# Mutations in a nanobody designed against a bacterial DUF4325 protein

A leucine on a helix near the C-terminus of the target, a bacterial DUF4325 domain-containing protein, is where the starting nanobody's binding loops, CDR1, CDR2 and CDR3, converge. The structures and binding effects described here are computed estimates that only experiments could confirm.

Target sequence: MDIQLNKLIGDRCITAEQGQKLLAEIEPRLLAGENVTIDLTGIKTLLSLFLNNAIGPLFKHFDREQLDRLLSYANPSDSQRLTLDLILKNAEAYHRNPATKKAVDDTLARILEEMNI

Starting nanobody: QVQLVESGGGLVQAGGSLRLSCAVSGRTYDDYRTGWFRQAPGKEREFVATINLDGDSILYADSVKGRFTISRDTAKNMVFLQMNSLKIEDTALYYCAVLTVHFGFSGELEVRIDYWGQGTQVTVSS

Structure prediction before any mutation:
Amino acid sequence: MDIQLNKLIGDRCITAEQGQKLLAEIEPRLLAGENVTIDLTGIKTLLSLFLNNAIGPLFKHFDREQLDRLLSYANPSDSQRLTLDLILKNAEAYHRNPATKKAVDDTLARILEEMNI
Amino acid sequence: QVQLVESGGGLVQAGGSLRLSCAVSGRTYDDYRTGWFRQAPGKEREFVATINLDGDSILYADSVKGRFTISRDTAKNMVFLQMNSLKIEDTALYYCAVLTVHFGFSGELEVRIDYWGQGTQVTVSS
């Protein structure tokens, strides 16, 4: 399955809701063992919030090797590739490493305690 | 769009208990966190508790640890706050919220509050 991200989302991939829209398109196919390619042609903005919601949750079902085999990215810029690699690394560590998950959750608690809203 | 409706607030004596409920409606396949925040008169809104969709990440403010319990019923799209051993300083307007947590480019955590409920009043009397 080939997904034209610009057509599905638009040229600015920014929000959690946009990320969840992409996840809804790809997750069922990946769970069925289908190969998916996300084409980044025409994407001008690719934020970590979007990617954390589009790709991060896949680590609940897949390890990195499985995900790399089934899911690929076409036409990323160099900066988009670096962003993708960092997000994948952090999401893998959070979902698959209990010590990392605890450290992250502890940090989240401190951030929330210090927020005044 | 997501909508949040809180209920279960009221007047209770110090040492008593209340159970708050938050009905979440809208999109259902979100990997999001739901949380409780509170605002006492003349103060800023502060964090109380949060739970993720799977229920395997639950966090509390230090001021409520051991007294409050957050839980969820995913089938009913409900989140709950069981408040025990209530104190006068727990008096506040309690808000349910949906929040997103993500890693930034340098690996830092970023938190965004996406939706707020209207709030439910909890008043603790001596």

Residues are numbered sequentially along each chain, not by an antibody scheme. The central leucine is target Leu108. Around it, CDR1 lies against target Gln20, Pro57 and Lys60, CDR2 follows the helix from Lys101 to Ala109, and CDR3 reaches Ser48, Asn52 and Tyr94. The nanobody framework meets the target's tail at Asn116 and Ile117. Each round mutates the best design so far, called the parent, and is compared with it.

Round 1. Asp30Ser changes a CDR1 residue resting against target Gln20, and Phe105Glu replaces a CDR3 ring touching target Thr83. The variant is predicted to bind better and becomes the parent. Ser30 forms a backbone hydrogen bond with Gln20, while Glu105 hydrogen-bonds to the backbone of target Ser48. Both bonds plausibly suit these polar partners, but neither mutation is tested alone.

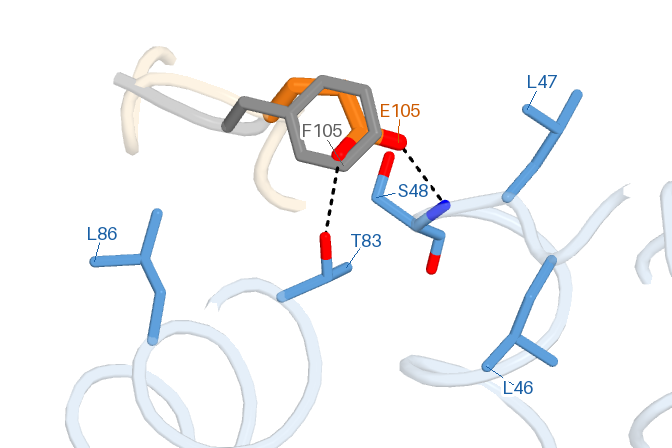
Phe105Glu, with the old side chain in gray, the new one in orange, and target residues including Ser48 and Thr83 in blue. Throughout, dashed lines are the polar contacts of just the one model drawn; the discussion ignores those that don't recur across predictions.

Round 2. Leu59Phe enlarges a CDR2 side chain that lies on target Asp105, Leu108 and Ala109. Predicted binding is worse, so Leu59 stays. The ring touches the same residues, but binder Asp56 and Ser57 lose their hydrogen bonds to this helix, suggesting that the extra bulk displaces the loop.

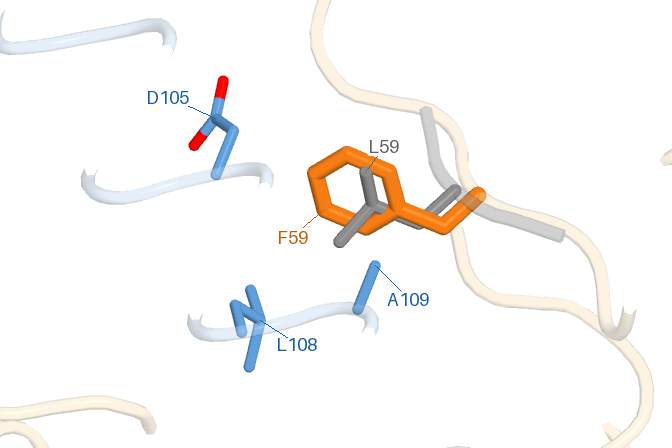
Leu59Phe beside target Asp105, Leu108 and Ala109.

Round 3. In CDR2, Asp54Pro replaces the salt-bridge partner of target Lys60. This design is predicted to bind worse and is set aside. Proline makes no lasting contact, and binder Phe103 loses touch with target Tyr94. The missing charge pair is the simplest explanation, although proline may also constrain the loop.

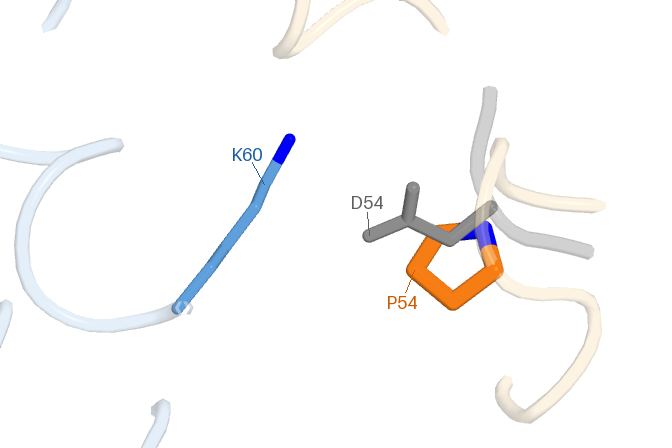
Asp54Pro with target Lys60.

Round 4. Ser57Arg puts a long, positive side chain where a CDR2 serine hydrogen-bonds to target Asp105. The prediction is for far worse binding, and the parent stands. Arg57 forms a salt bridge with Asp105 and leans on target Lys101, but the backbone hydrogen bond between binder Asp56 and Lys101 disappears. A close fit probably matters more here than complementary charge.

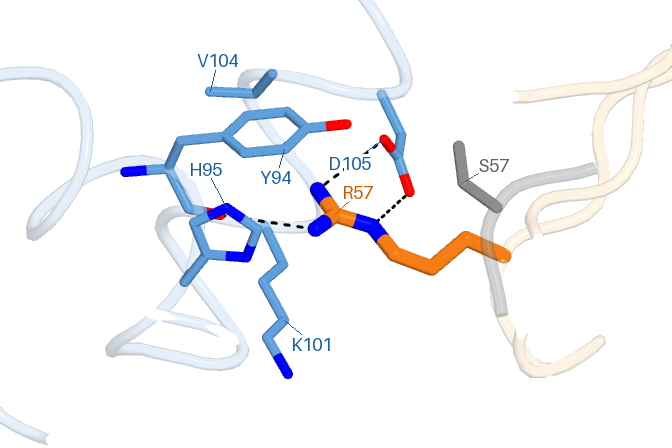
Ser57Arg among target Tyr94, Lys101, Val104 and Asp105.

Round 5. Arg33Ala shortens a CDR1 side chain lying against target Leu108, while Asp56Asn neutralizes the CDR2 residue that has a backbone hydrogen bond with target Lys101. The pair is predicted to bind far worse and is dropped. The variant cannot be placed reliably on the target, so no contacts are available to show which mutation is responsible.

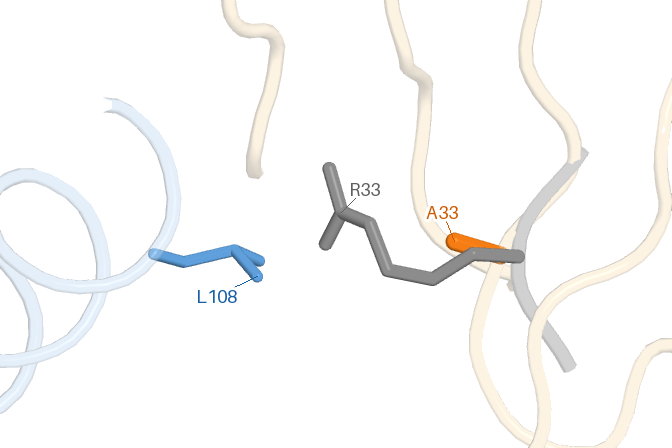
Arg33Ala near target Leu108, with the variant laid onto the parent's pose.

Round 6. Asp31Ser removes a CDR1 charge that forms a salt bridge with target Lys60. The result is predicted to bind far better and is carried forward. Ser31 and its neighbor Ser30 now make both backbone and side-chain hydrogen bonds with target Asn53, and binder Leu99 reaches target Leu112. The small hydroxyl side chain appears to let CDR1 settle around the asparagine, whose amide can both donate and accept hydrogen bonds.

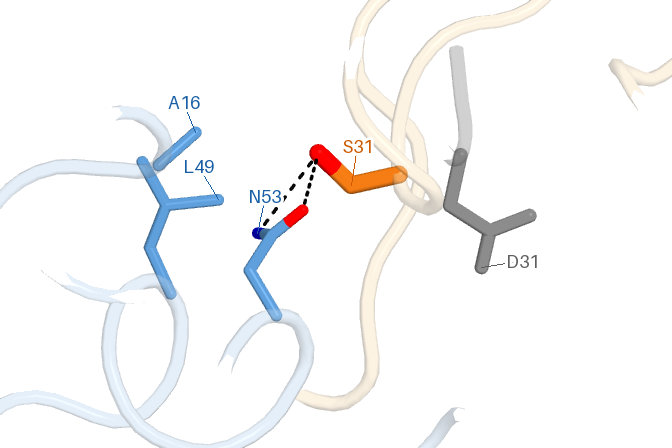
Asp31Ser with target Ala16, Leu49 and Asn53, the old binder laid onto the new pose.

Round 7. Ser57Tyr swaps the serine bonded to target Asp105 for an aromatic residue that also carries a hydroxyl. Binding is predicted to be far worse, and serine is retained. No dependable arrangement of the complex emerges. Taken with the arginine result, this suggests that position 57 has little room for a large side chain.

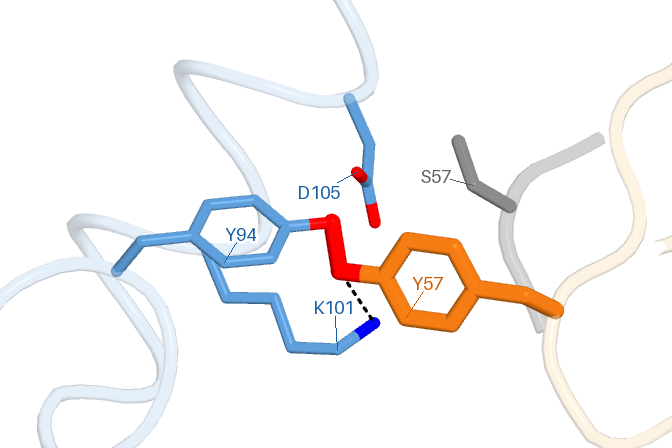
Ser57Tyr beside target Tyr94, Lys101 and Asp105.

Round 8. Tyr29His alters a CDR1 ring covering target Ala16, Glu17 and Gln20, and His102Ala removes a CDR3 ring touching target Leu49 and Asn52. This variant is predicted to bind far worse and is not kept. His29 shifts toward target Leu23 and Ala24, Ala102 makes only glancing contact, and several hydrogen bonds from CDR1 to target Asn53 vanish. Either mutation could be unseating the loop.

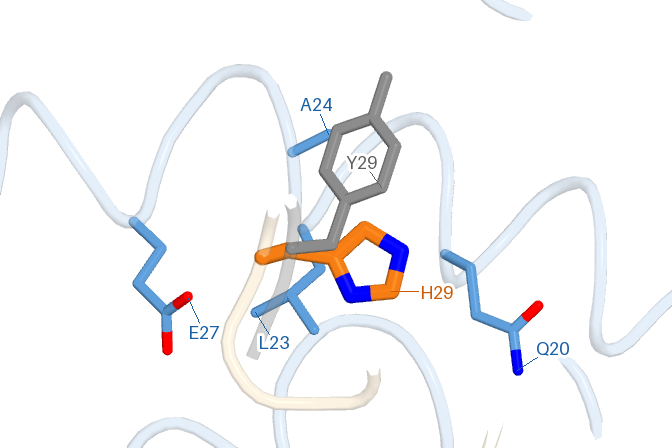
Tyr29His with target Gln20, Leu23, Ala24 and Glu27, the old binder laid onto the new pose.

Round 9. Arg33Gln and the CDR3 mutation Leu99Phe change residues that rest on target Leu108 and Leu112, respectively. Together they are predicted to bind far worse, leaving the parent in place. Gln33 only grazes Leu108, Phe99 finds no stable partner, and binder Ser30 loses its bonds to target Asn53. Poorer packing along the helix is a likely cause, though the two effects cannot be separated.

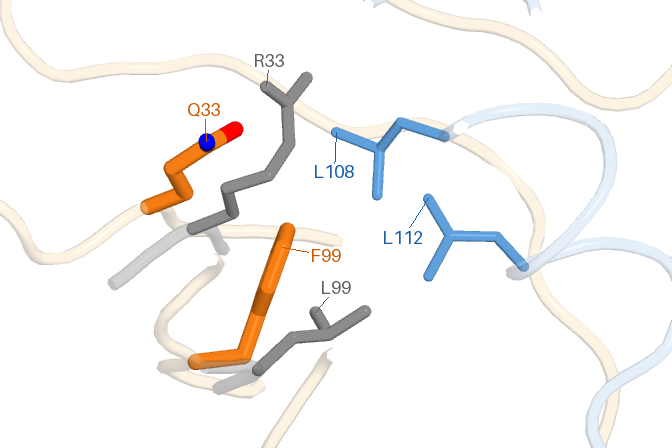
Arg33Gln and Leu99Phe with target Leu108 and Leu112.

Round 10. Arg27Glu reverses a CDR1 charge paired with target Glu17. Phe103Val shrinks a CDR3 residue that sits against target Asn90, Tyr94 and Val104 and has backbone hydrogen bonds with Ser48 and Asn52. Far worse binding is predicted, and both mutations are discarded. Glu27 has no consistent contact, while Val103 keeps only Asn52 and Asn90. The lost salt bridge and the reduced nonpolar contact may both contribute.

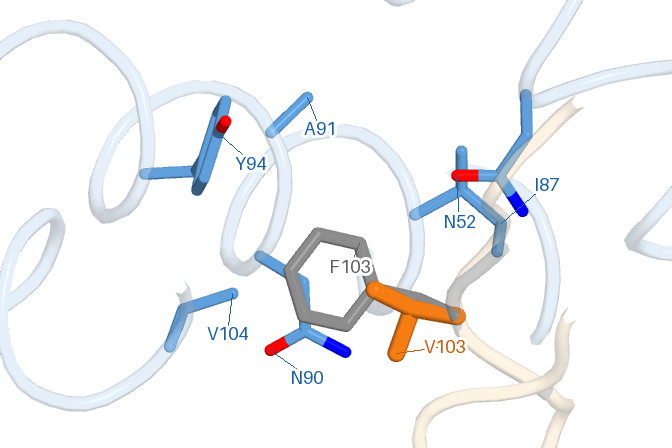
Phe103Val among target Asn52, Asn90, Tyr94 and Val104.

Round 11. Tyr29Phe takes the hydroxyl off the ring lying over target Ala16, Glu17 and Gln20. The variant is predicted to bind about as well as the parent, which is retained. Phenylalanine covers the same residues, implying that the hydroxyl adds little to what the ring provides.

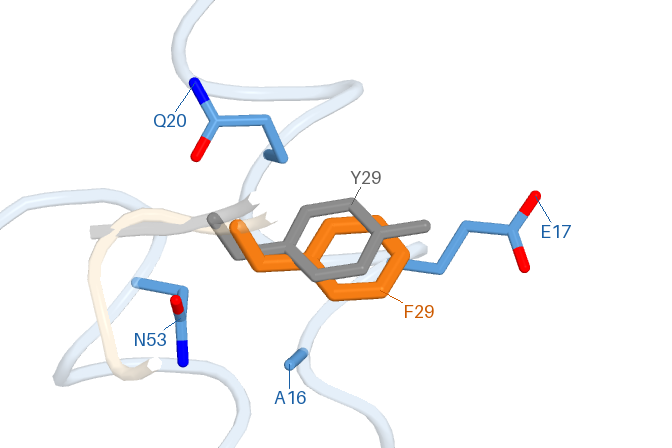
Tyr29Phe with target Ala16, Glu17, Gln20 and Asn53.

Round 12. Ser106Thr adds a methyl group to a CDR3 residue that just brushes target Leu86. It is predicted to bind better and becomes the parent. Thr106 is still in only marginal contact, but neighboring Glu105 now rests against target Leu47, while binder Phe47 loses contact with target Glu113. The branched side chain may steady the loop, although the contacts do not clearly explain the gain.

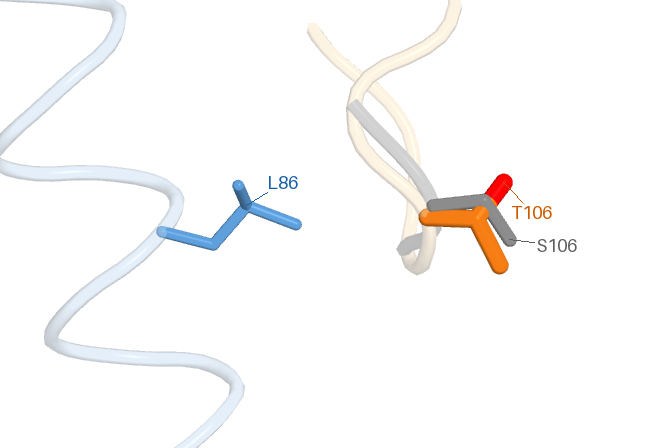
Ser106Thr near target Leu86.

Round 13. Asp56Ala trims the residue with a backbone hydrogen bond to target Lys101, and Leu59Ile moves the branch point of the side chain on target Asp105, Leu108 and Ala109. Predicted binding is far worse, so neither is adopted. Both positions keep their partners, and the only contact lost is between binder Leu99 and target Leu112. So small a change does not readily account for the size of the drop.

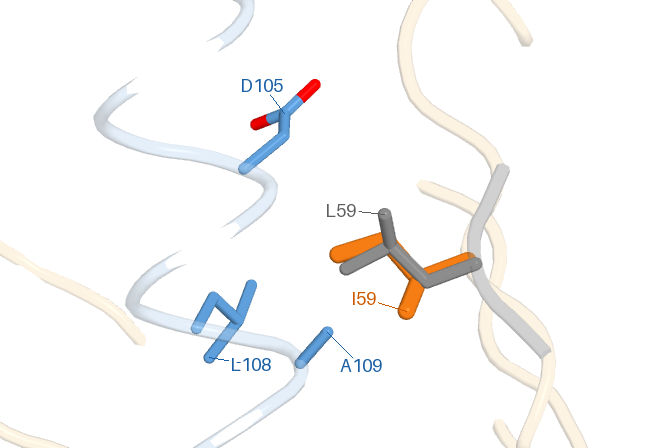
Leu59Ile beside target Asp105, Leu108 and Ala109.

Round 14. Leu59Lys introduces a positive charge where leucine meets target Asp105, Leu108 and Ala109. The design is predicted to bind far worse and is rejected. Lys59 lies farther along the helix, touching Ala109 and Arg110 and forming a salt bridge with Glu113, while binder Tyr29 leaves target Ala16 and Glu17. The new charge pair seems to come at the cost of nonpolar packing and a wider shift of the binder.

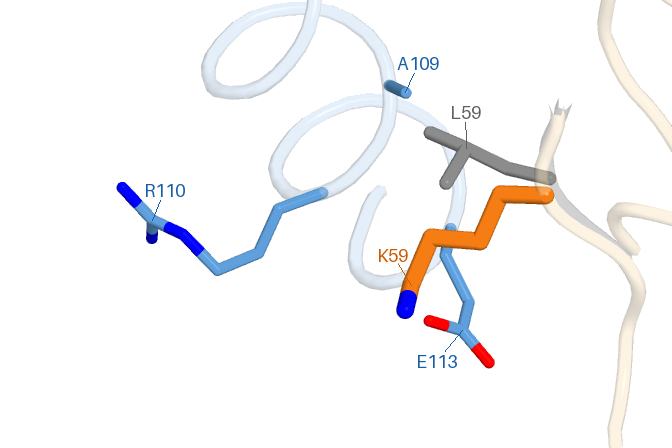
Leu59Lys with target Ala109, Arg110 and Glu113, the old binder laid onto the new pose.

Round 15. Thr28Leu and Tyr32His change CDR1 residues that have no persistent contact with the target. The pair is predicted to bind better and is carried forward. Neither new residue engages the target, and binder His102 loses contact with target Ser48. The contacts leave the gain unexplained, though an effect on loop shape is possible.

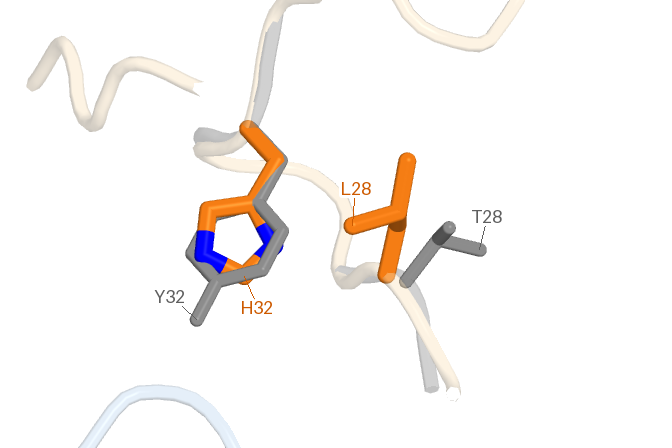
Thr28Leu and Tyr32His, with no target residue close enough to be drawn.

Round 16. Tyr29Val removes the ring on target Ala16, Glu17 and Gln20, while Thr100Tyr adds one at a CDR3 position that lightly touches target Leu49. The combination is predicted to bind far worse and is set aside. Val29 keeps the same partners, and Tyr100 meets Ala16 and hydrogen-bonds to Glu17. However, binder Ser30 loses its backbone bond with target Asn53, and binder Leu99 and Val111 come away from target Leu112 and Leu108. These losses probably outweigh the local gains.

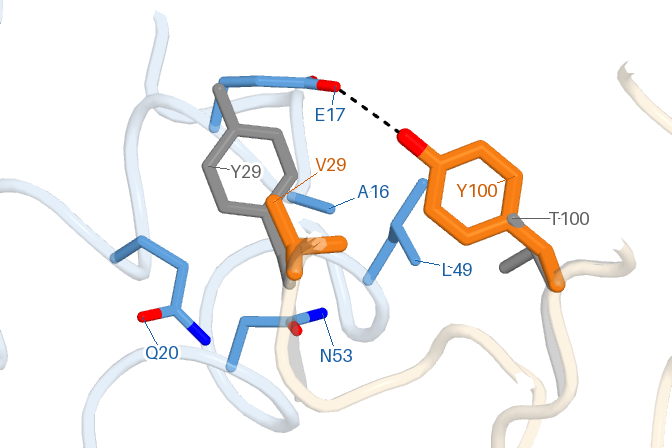
Tyr29Val and Thr100Tyr with target Ala16, Glu17, Gln20, Leu49 and Asn53.

Round 17. Tyr29His, at the ring on target Ala16, Glu17 and Gln20, is paired with Arg33Leu, at the side chain on target Leu108. The prediction is far worse binding, and the parent is kept. His29 adds hydrogen bonds to Glu17 and Gln20, but Leu33 scarcely reaches Leu108, and binder Leu99 and Val111 lose their leucine partners. Arginine's length may matter at position 33, although histidine at 29 could equally be at fault.

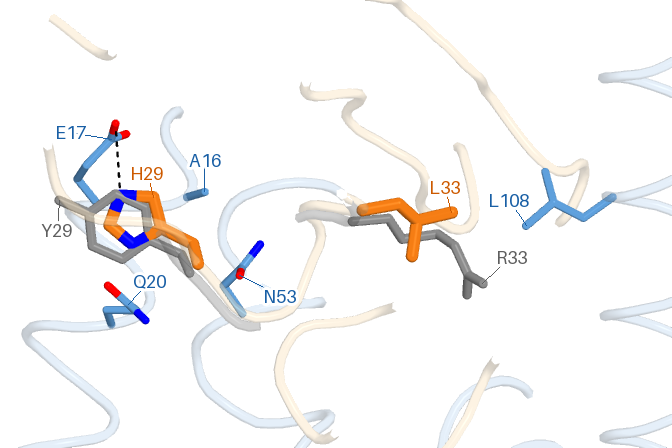
Tyr29His and Arg33Leu with target Ala16, Glu17, Gln20 and Leu108.

The best design overall is the one from round 15, which carries Thr28Leu, Asp30Ser, Asp31Ser, Tyr32His, Phe105Glu and Ser106Thr. It is predicted to bind far better than the starting nanobody, and its interface is modelled with confidence.

Final nanobody: QVQLVESGGGLVQAGGSLRLSCAVSGRLYSSHRTGWFRQAPGKEREFVATINLDGDSILYADSVKGRFTISRDTAKNMVFLQMNSLKIEDTALYYCAVLTVHFGETGELEVRIDYWGQGTQVTVSS

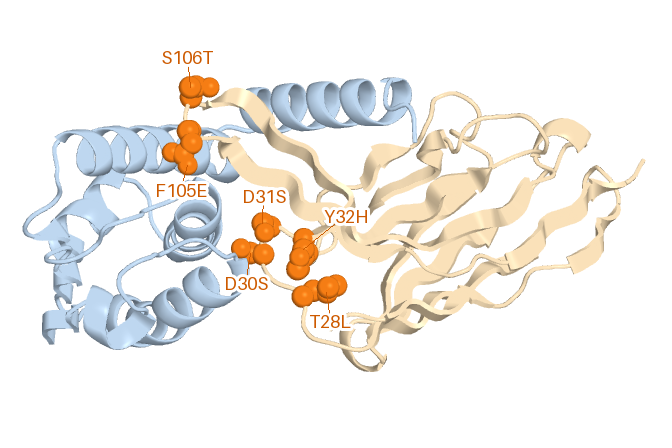
The whole final complex, with the target in pale blue, the binder in pale orange and the side chains that differ from the start as orange spheres.

The predictions favor a binder that fits closely along the target's Leu108 helix. Binder Arg33, Leu59, Val101, Leu109 and Val111 gather around that leucine, Leu99 covers target Leu112, and Phe103 lies against target Tyr94 and Val104. Framework Phe37, Arg45 and Trp116 hold target Ile117, although no round tests them. On the polar side, the favored residues are serines at 30 and 31 facing target Asn53, aspartate at 54 for Lys60, and a small serine at 57 for Asp105. Binder Glu105 bonds to target Ser48, threonine is preferred to serine at 106, and either tyrosine or phenylalanine serves at 29.

The predictions disfavor large side chains at 57, proline at 54, and phenylalanine or lysine in place of Leu59. Replacing binder Arg33, Asp56, Leu99, His102 or Phe103 also looks risky, though that evidence comes only from paired mutations. A new salt bridge or hydrogen bond is best avoided when it costs the close fit along the Leu108 helix or the serine network at target Asn53.